The target is Cyclic nucleotide-binding domain-containing protein.

Target sequence: MEPISLTTALASFSERWSPRIVTAVNDYDVRVAKVEGEHVWHVHDHTDEFFLVLSGELRIGLRGPSGERTVVLPRGSVFTVPRGTEHKPYAPVPTEILLFEPTGTLTVGDRHDPVPDHVDATTGHTLA

Starting nanobody, numbered sequentially along the chain: EVQLVESGGGLVQAGGSLRLSCVASGITLKGHYLAWYRQPPGNERDWVATIPKDETFYADSVKGRFTVSRDNAKNTLYLQMNSLEPEDTATYYCWDDEADIWGQGTLVTVSS

In silico complex, binder last:
């Protein structure tokens, strides 16, 4: 069993908004993704979604009872979107992130706006 | 029907300036997340600048020298490139996130 380089993993694919499963911890996946532009408004009814920014800048639109707000995540930041919170990630610059969430979590959640072609509606891909 | 067309590339001496244009047809650019990328010869496509809303963002290598802007009335994205250096030599592409389309590219060659 050998360590996995996140740099190597991120270099192995080019698709944006299409996470790769790097490793697993218990019943959770550790995933990495390349992101730029806008994802889709979505919600995970039963799972929290953890974000760590490896490079670039991630922003997350959040919809709550008091209205919308945006959180800004520079490199090195972490943030958890609680289950049931409607959100839309977007990246104003090319950005690399790590996600930590239960195995089988769909990228576009349980409810979502129409999925644009560039957003991969997947439960995750393995590394080649 | 939907397309982005870049223009304004050419040969320029180091220290010179060029202005690139990206004209859209079949879509309206207002409110769209737009970007410029460039592909140096023999290399991967690199990000240059982004104009998602009323903010602008730049790669470190071009910050202070390049300016991205849009003219919604002309449905056009611009890249003003000043103080050009030979390492700026590349094919420049515009990109619209919402439509997920690229232009055909315009070649910029910066000579010493």
């Amino acid at each position: 069993m050998e360590p996995i380089s996140l740099t190597t993993a991120l270099a192995s694919f080019s698709e944006r908004w299409s996470p790769r499963i790097v490793t697993a911890v218990n019943d959770y996946d550790v995933r990495v993704a390349k992101v730029e532009g806008e994802h889709v408004w979505h919600v995970h009814d039963h799972t929290d979604e953890f974000f760590l920014v490896l490079s670039g800048e991630l922003r997350i639109g959040l919809r709550g009872p008091s209205g919308e707000r945006t959180v800004v995540l520079p490199r090195g930041s972490v943030f958890t979107v609680p289950r049931g919170t409607e959100h839309k990630p977007y990246a104003p610059v090319p950005t690399e992130i790590l996600l930590f969430e239960p195995t089988g979590t769909l990228t576009v959640g349980d409810r979502h706006d129409p999925v644009p072609d560039h957003v991969d509606a997947t439960t995750g891909h393995t590394l080649a | 029907e939907v397309q982005l067309v870049e223009s304004g590339g050419g040969l320029v001496q180091a220290g010179g300036s060029l202005r690139l244009s990206c004209v859209a047809s079949g879509i309206t650019l207002k409110g769209h997340y737009l970007a410029w990328y460039r592909q140096p010869p023999g290399n991967e496509r690199d990000w240059v600048a982004t104009i998602p809303k009323d903010e602008t963002f730049y790669a470190d290598s071009v910050k202070g020298r390049f300016t991205v802007s849009r003219d919604n009335a002309k449905n056009t994205l611009y890249l003003q490139m000043n103080s050009l250096e030979p390492e700026d030599t590349a094919t420049y592409y515009c990109w619209d996130d919402e439509a997920d389309i690229w232009g055909q590219g315009t070649l910029v060659t910066v000579s010493s």

All structures and binding effects described here are computed predictions, not measurements.

The first mutant, Thr50Val+Phe57Arg, is predicted to bind far worse than the starting design. Originally, these CDR2 residues both rest on target Pro92, with Thr50 hydrogen-bonding to its backbone and Phe57 also covering target Val93. The mutant has no reliable docked structure, and the two effects cannot be separated.

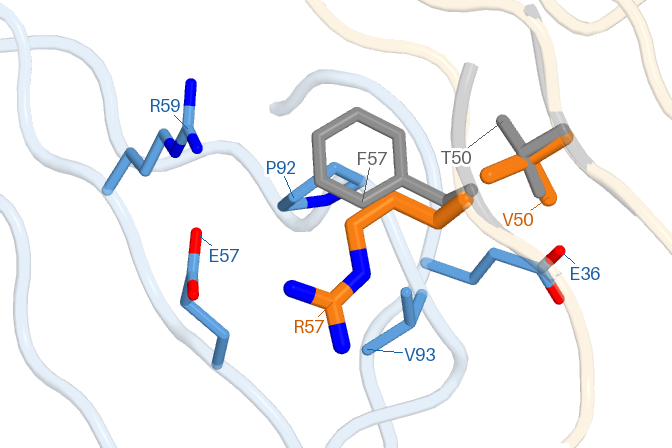
Thr50Val+Phe57Arg overlaid on the earlier pose near target Pro92 and Val93, with old side chains gray, new ones orange and target residues blue. The close-ups each come from a single predicted structure, whose polar contacts are dashed; the text follows the consensus of the predictions, so the two can differ.

Tyr33Gln, in CDR1, is expected to be a much weaker binder. The tyrosine lies against target Gly37, Ala91 and Pro92 and hydrogen-bonds to their backbones. With glutamine, no convincing complex emerges, perhaps because a flexible amide poorly replaces the ring's nonpolar surface.

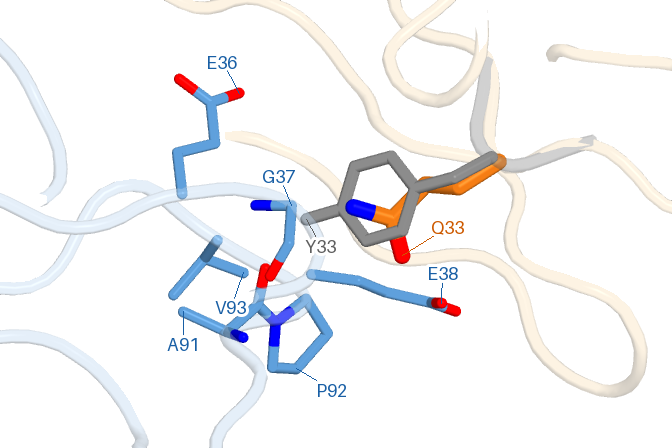
Tyr33Gln overlaid on the earlier pose, with target Gly37, Ala91 and Pro92.

Glu55Arg, in CDR2, is also predicted to bind far worse. Binder Glu55 forms a salt bridge with target Arg59. The mutant's placement is uncertain, but reversing the charge presumably turns that attraction into repulsion.

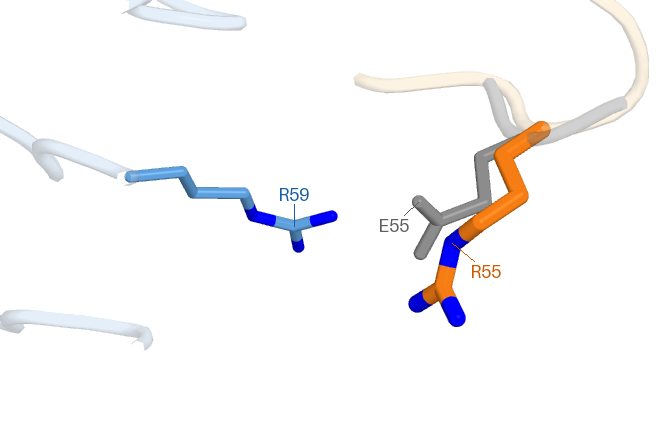
Glu55Arg overlaid on the earlier pose beside target Arg59.

Pro52Leu+Asp97Ser+Glu98Asn is predicted to bind better and replaces the start as the incumbent, the design on which further changes are made. In CDR2, Pro52 only grazes target Pro92, whereas the longer leucine reaches target Tyr90. In CDR3, Ser97 gives up the aspartate's hydrogen bond to the target Glu38 backbone and makes only light contact. Asn98, replacing a glutamate with no steady partner, hydrogen-bonds to target Glu38 and, through its own backbone, to target His118.

Elsewhere, binder Tyr37 gains a hydrogen bond to target Arg16, while binder Tyr33 loses those to target Gly37 and Ala91. Removing negative charge near an acidic target loop may help, but no single change can take the credit.

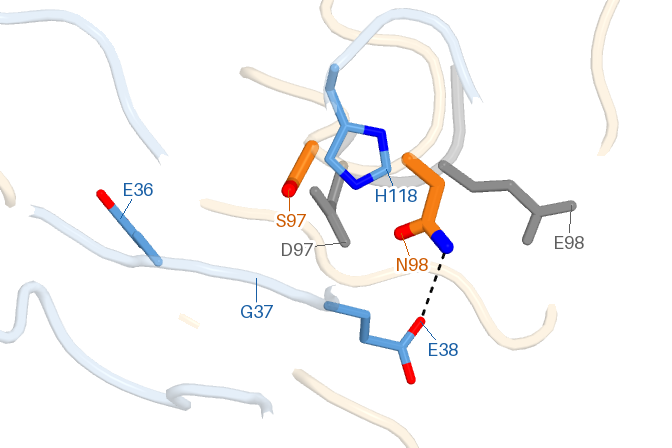
Asp97Ser+Glu98Asn with target Glu36, Gly37, Glu38 and His118.

Tyr33Arg+Phe57Ile+Asp100Asn is expected to be a far weaker binder than the incumbent. It removes both aromatic rings lying on target Pro92 and alters a CDR3 residue that touches target His118. Lost packing around the proline is a plausible cause, though there is no trustworthy complex to inspect.

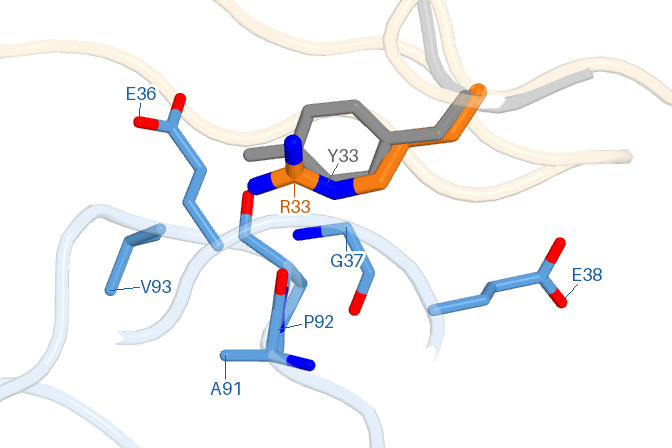
Tyr33Arg overlaid on the earlier pose near target Glu36, Gly37 and Pro92.

With Tyr33Ile, the nanobody is predicted to bind better, and the change is kept. The tyrosine's hydrogen bonds to target Glu36 and the Pro92 backbone disappear, and isoleucine simply sits against target Gly37 and Glu38. Set beside the glutamine result, this suggests that nonpolar packing matters more here than hydrogen bonding, although glutamine was tried in a different background.

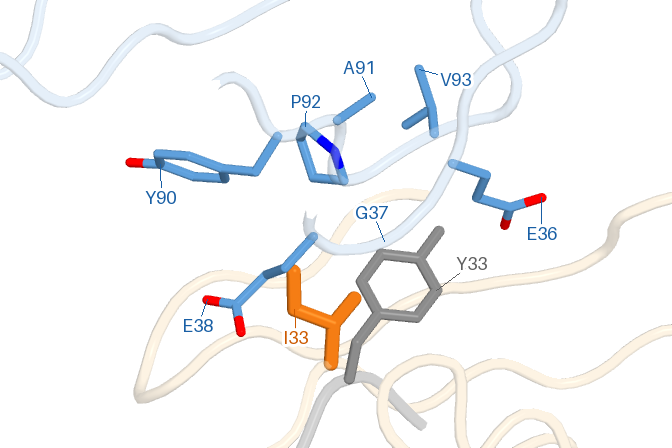
Tyr33Ile with target Glu36, Gly37, Glu38 and Pro92.

Thr50Ala+Asp100Asn is expected to be a stronger binder and becomes the incumbent. Ala50 loses the threonine's hydrogen bond and only brushes target Pro92, while Asn100 touches target His118 as the aspartate did. Binder Ile33 trades contact with target Glu38 for Pro92, and binder Asn98 loses its bond to Glu38. These contacts do not readily explain the gain, and neither change is tested alone.

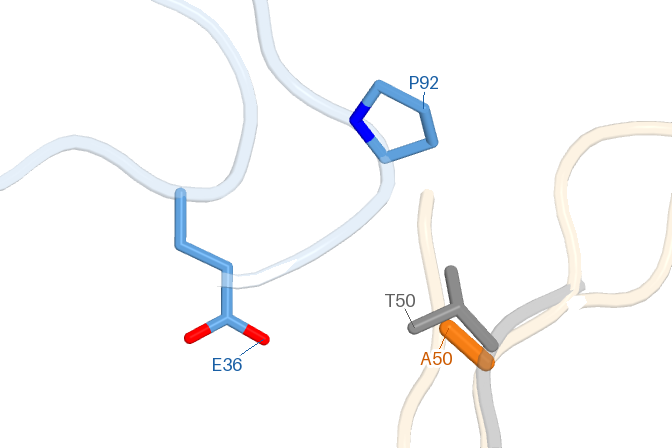
Thr50Ala with target Glu36 and Pro92.

The mutant Gly31Ser+Leu52Phe+Phe57Tyr is predicted to bind much worse. In CDR1, Ser31 loses the glycine's faint contact with target Glu38. Phe52 still meets target Tyr90, and Tyr57 stays on target Pro92 and Val93 while adding a hydrogen bond to target Arg59. Binder Asn98 regains its bond to Glu38, but binder Tyr37 loses its bond to target Arg16. Nothing here clearly accounts for so large a drop.

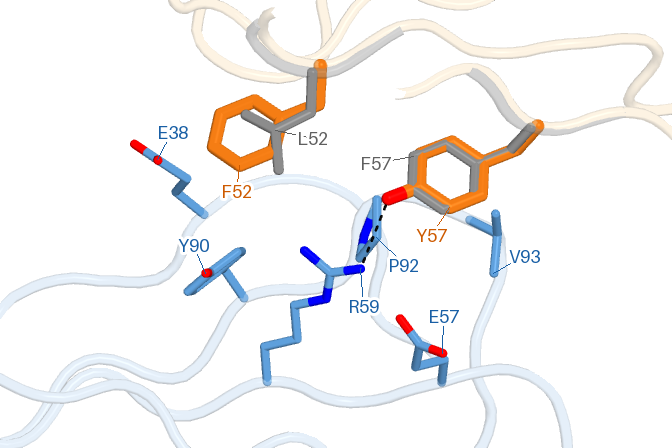
Leu52Phe+Phe57Tyr with target Arg59, Tyr90, Pro92 and Val93.

A far weaker binder is expected from Phe57Trp. Phenylalanine covers target Pro92 and Val93, whereas tryptophan keeps only Val93 and the nanobody shifts on the target. The larger ring probably does not fit the original arrangement.

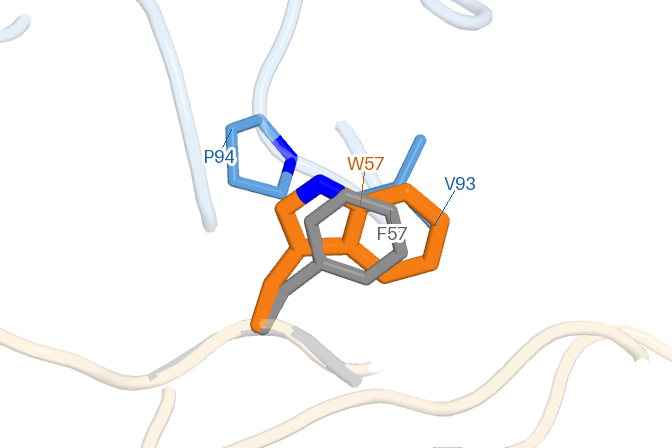
Phe57Trp near target Val93 and Pro94, with the old binder overlaid on the new pose.

Phe57Leu is likewise predicted to bind far worse. Leucine is hydrophobic but lacks the flat face that phenylalanine offers target Pro92 and Val93, and the mutant cannot be placed reliably. Aromatic rings often stack well on proline, so this site seems to need both the shape and the size of phenylalanine.

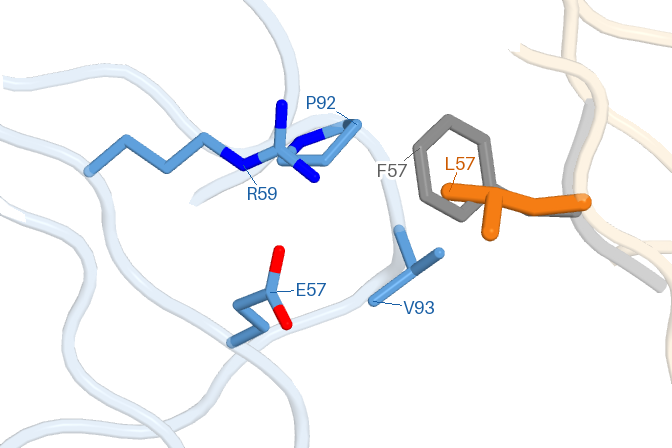
Phe57Leu with target Arg59, Pro92 and Val93.

Ala35Glu+Asn98Ser is expected to be a much weaker binder. In the incumbent, Ala35 of CDR1 lies just within reach of target Glu36, and the Asn98 backbone bonds to target His118. No dependable complex results. Glutamate could crowd and repel Glu36, though the serine may also contribute.

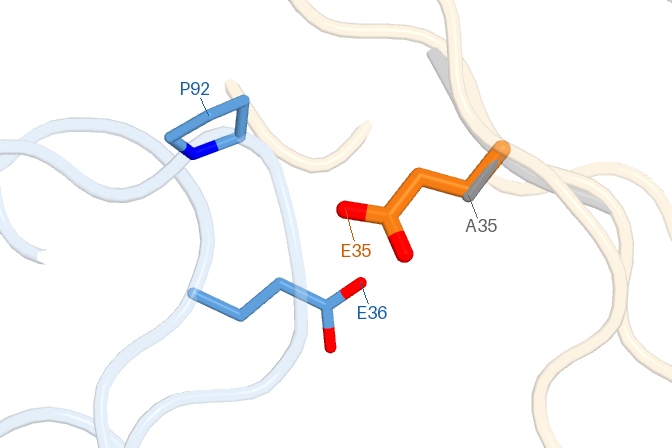
Ala35Glu overlaid on the earlier pose, with target Glu36 and Pro92.

Ile33Asp+Ala35Asn+Trp95Gln is predicted to bind far worse. Polar groups replace the isoleucine on target Gly37 and Pro92, the alanine near target Glu36, and the CDR3 tryptophan on target Arg16 and Glu36. The binding geometry is unresolved, but lost packing and a new negative charge by the acidic loop are both plausible costs.

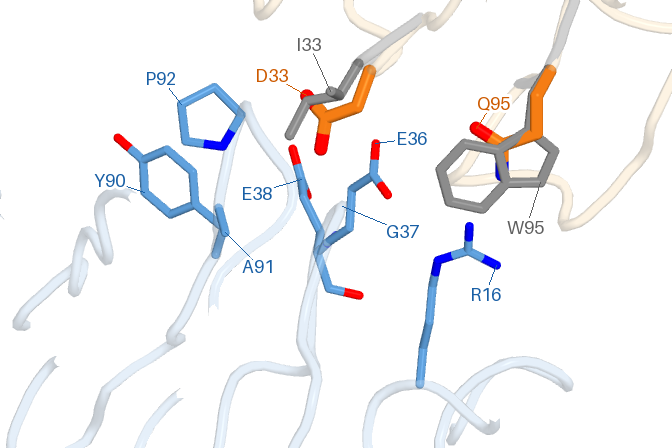
Ile33Asp+Trp95Gln overlaid on the earlier pose near target Arg16, Glu36, Gly37 and Pro92.

For Leu52Met+Glu55Lys+Trp95Lys, the expectation is a weaker binder. Met52 extends the leucine's contact with target Tyr90 to Arg59 and Pro92, but Lys55 puts a like charge by Arg59 in place of the salt bridge. Lys95 pairs with target Glu36, yet also sits near the positive target Arg16. Binder Ser97 and Asn98 gain contacts with the acidic loop, while binder Tyr37 and Asn100 let go of target Arg16 and His118, respectively. Repulsion may outweigh the additions.

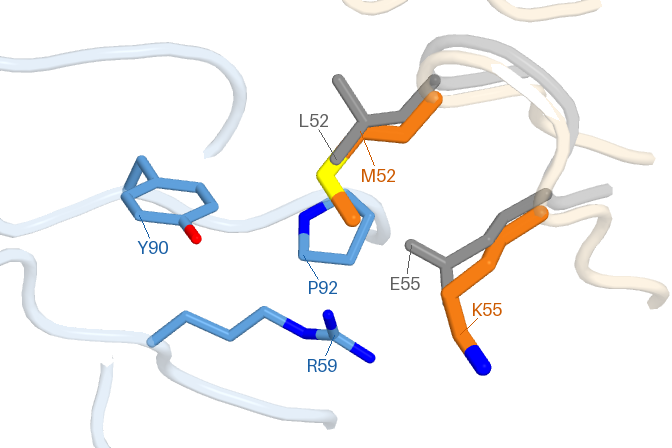
Leu52Met+Glu55Lys with target Arg59, Tyr90 and Pro92.

Asn98Asp is predicted to bind worse. The binder's backbone hydrogen bond to target His118 is lost, and a carboxylate now sits close to target Glu38. Because asparagine and aspartate are nearly the same shape, charge is the likely cause.

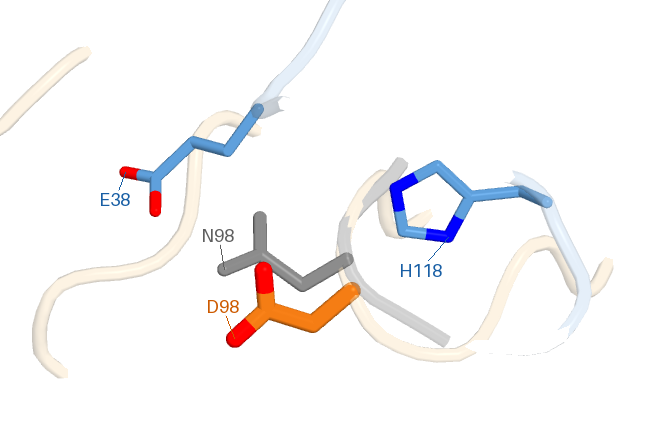
Asn98Asp with target Glu38 and His118.

Asn100Gln, too, is expected to be a weaker binder. Both amides lie against target His118, so the contacts leave the cost of the longer side chain unexplained.

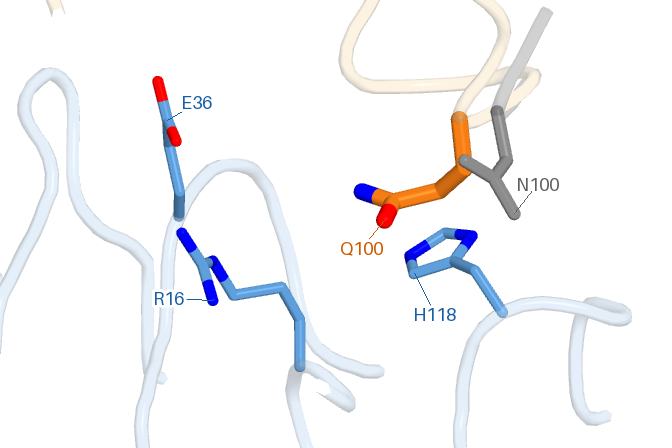
Asn100Gln with target Arg16, Glu36 and His118.

Ala50Met+Glu55Arg is predicted to bind far worse. It puts a long side chain where alanine skims target Pro92 and removes the salt bridge to target Arg59, leaving no credible docked structure. Glu55Arg alone is very damaging in the starting design, so this says little about methionine.

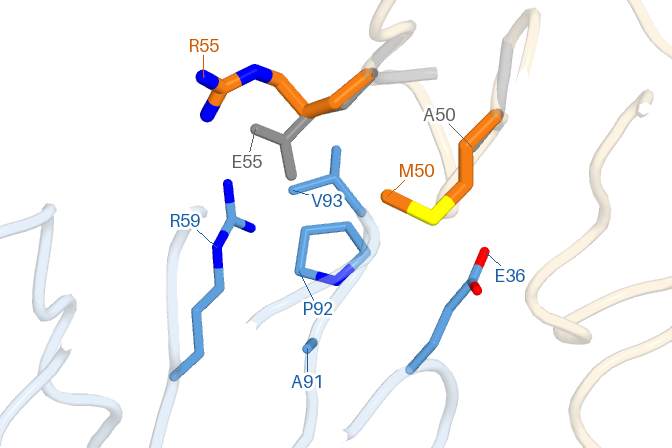
Ala50Met+Glu55Arg overlaid on the earlier pose near target Arg59 and Pro92.

The best design overall carries Tyr33Ile+Thr50Ala+Pro52Leu+Asp97Ser+Glu98Asn+Asp100Asn and is predicted to bind far better than the start, with a confidently modelled interface.

Final sequence: EVQLVESGGGLVQAGGSLRLSCVASGITLKGHILAWYRQPPGNERDWVAAILKDETFYADSVKGRFTVSRDNAKNTLYLQMNSLEPEDTATYYCWDSNANIWGQGTLVTVSS

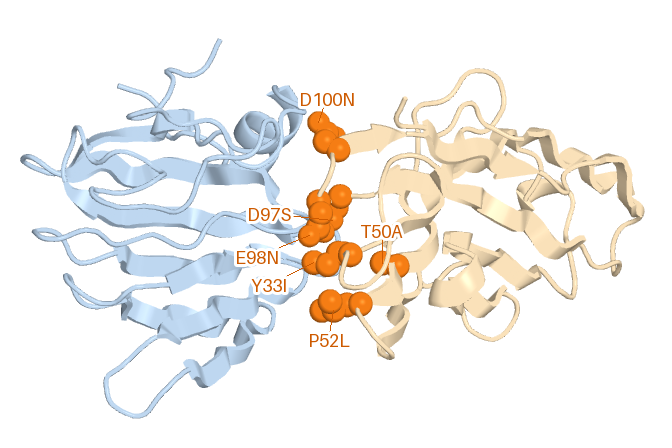
The whole final complex, with the target pale blue, the binder pale orange and side chains that differ from the start as orange spheres.

Against this target, the predictions favor a hydrophobic surface facing the stretch from Tyr90 to Pro94, supplied by binder Ile33, Leu52, Phe57 and framework Trp47. Position 57 appears especially selective, accepting neither tryptophan nor leucine. Binder Glu55 provides the negative partner for target Arg59, while framework Tyr37 and CDR3 Trp95 engage target Arg16 and Glu36. Near target Glu38 and His118, the favored binder residues are neutral and polar: Asn98, Asn100 and Ser97, although the serine, like the small Ala50, is supported only in combination.

The predictions argue against positive charge at binder position 55, negative charge at 98, a longer amide at 100 and flexible polar or charged side chains at 33. On the less direct evidence of combined changes, they also favor keeping position 35 small and position 95 aromatic.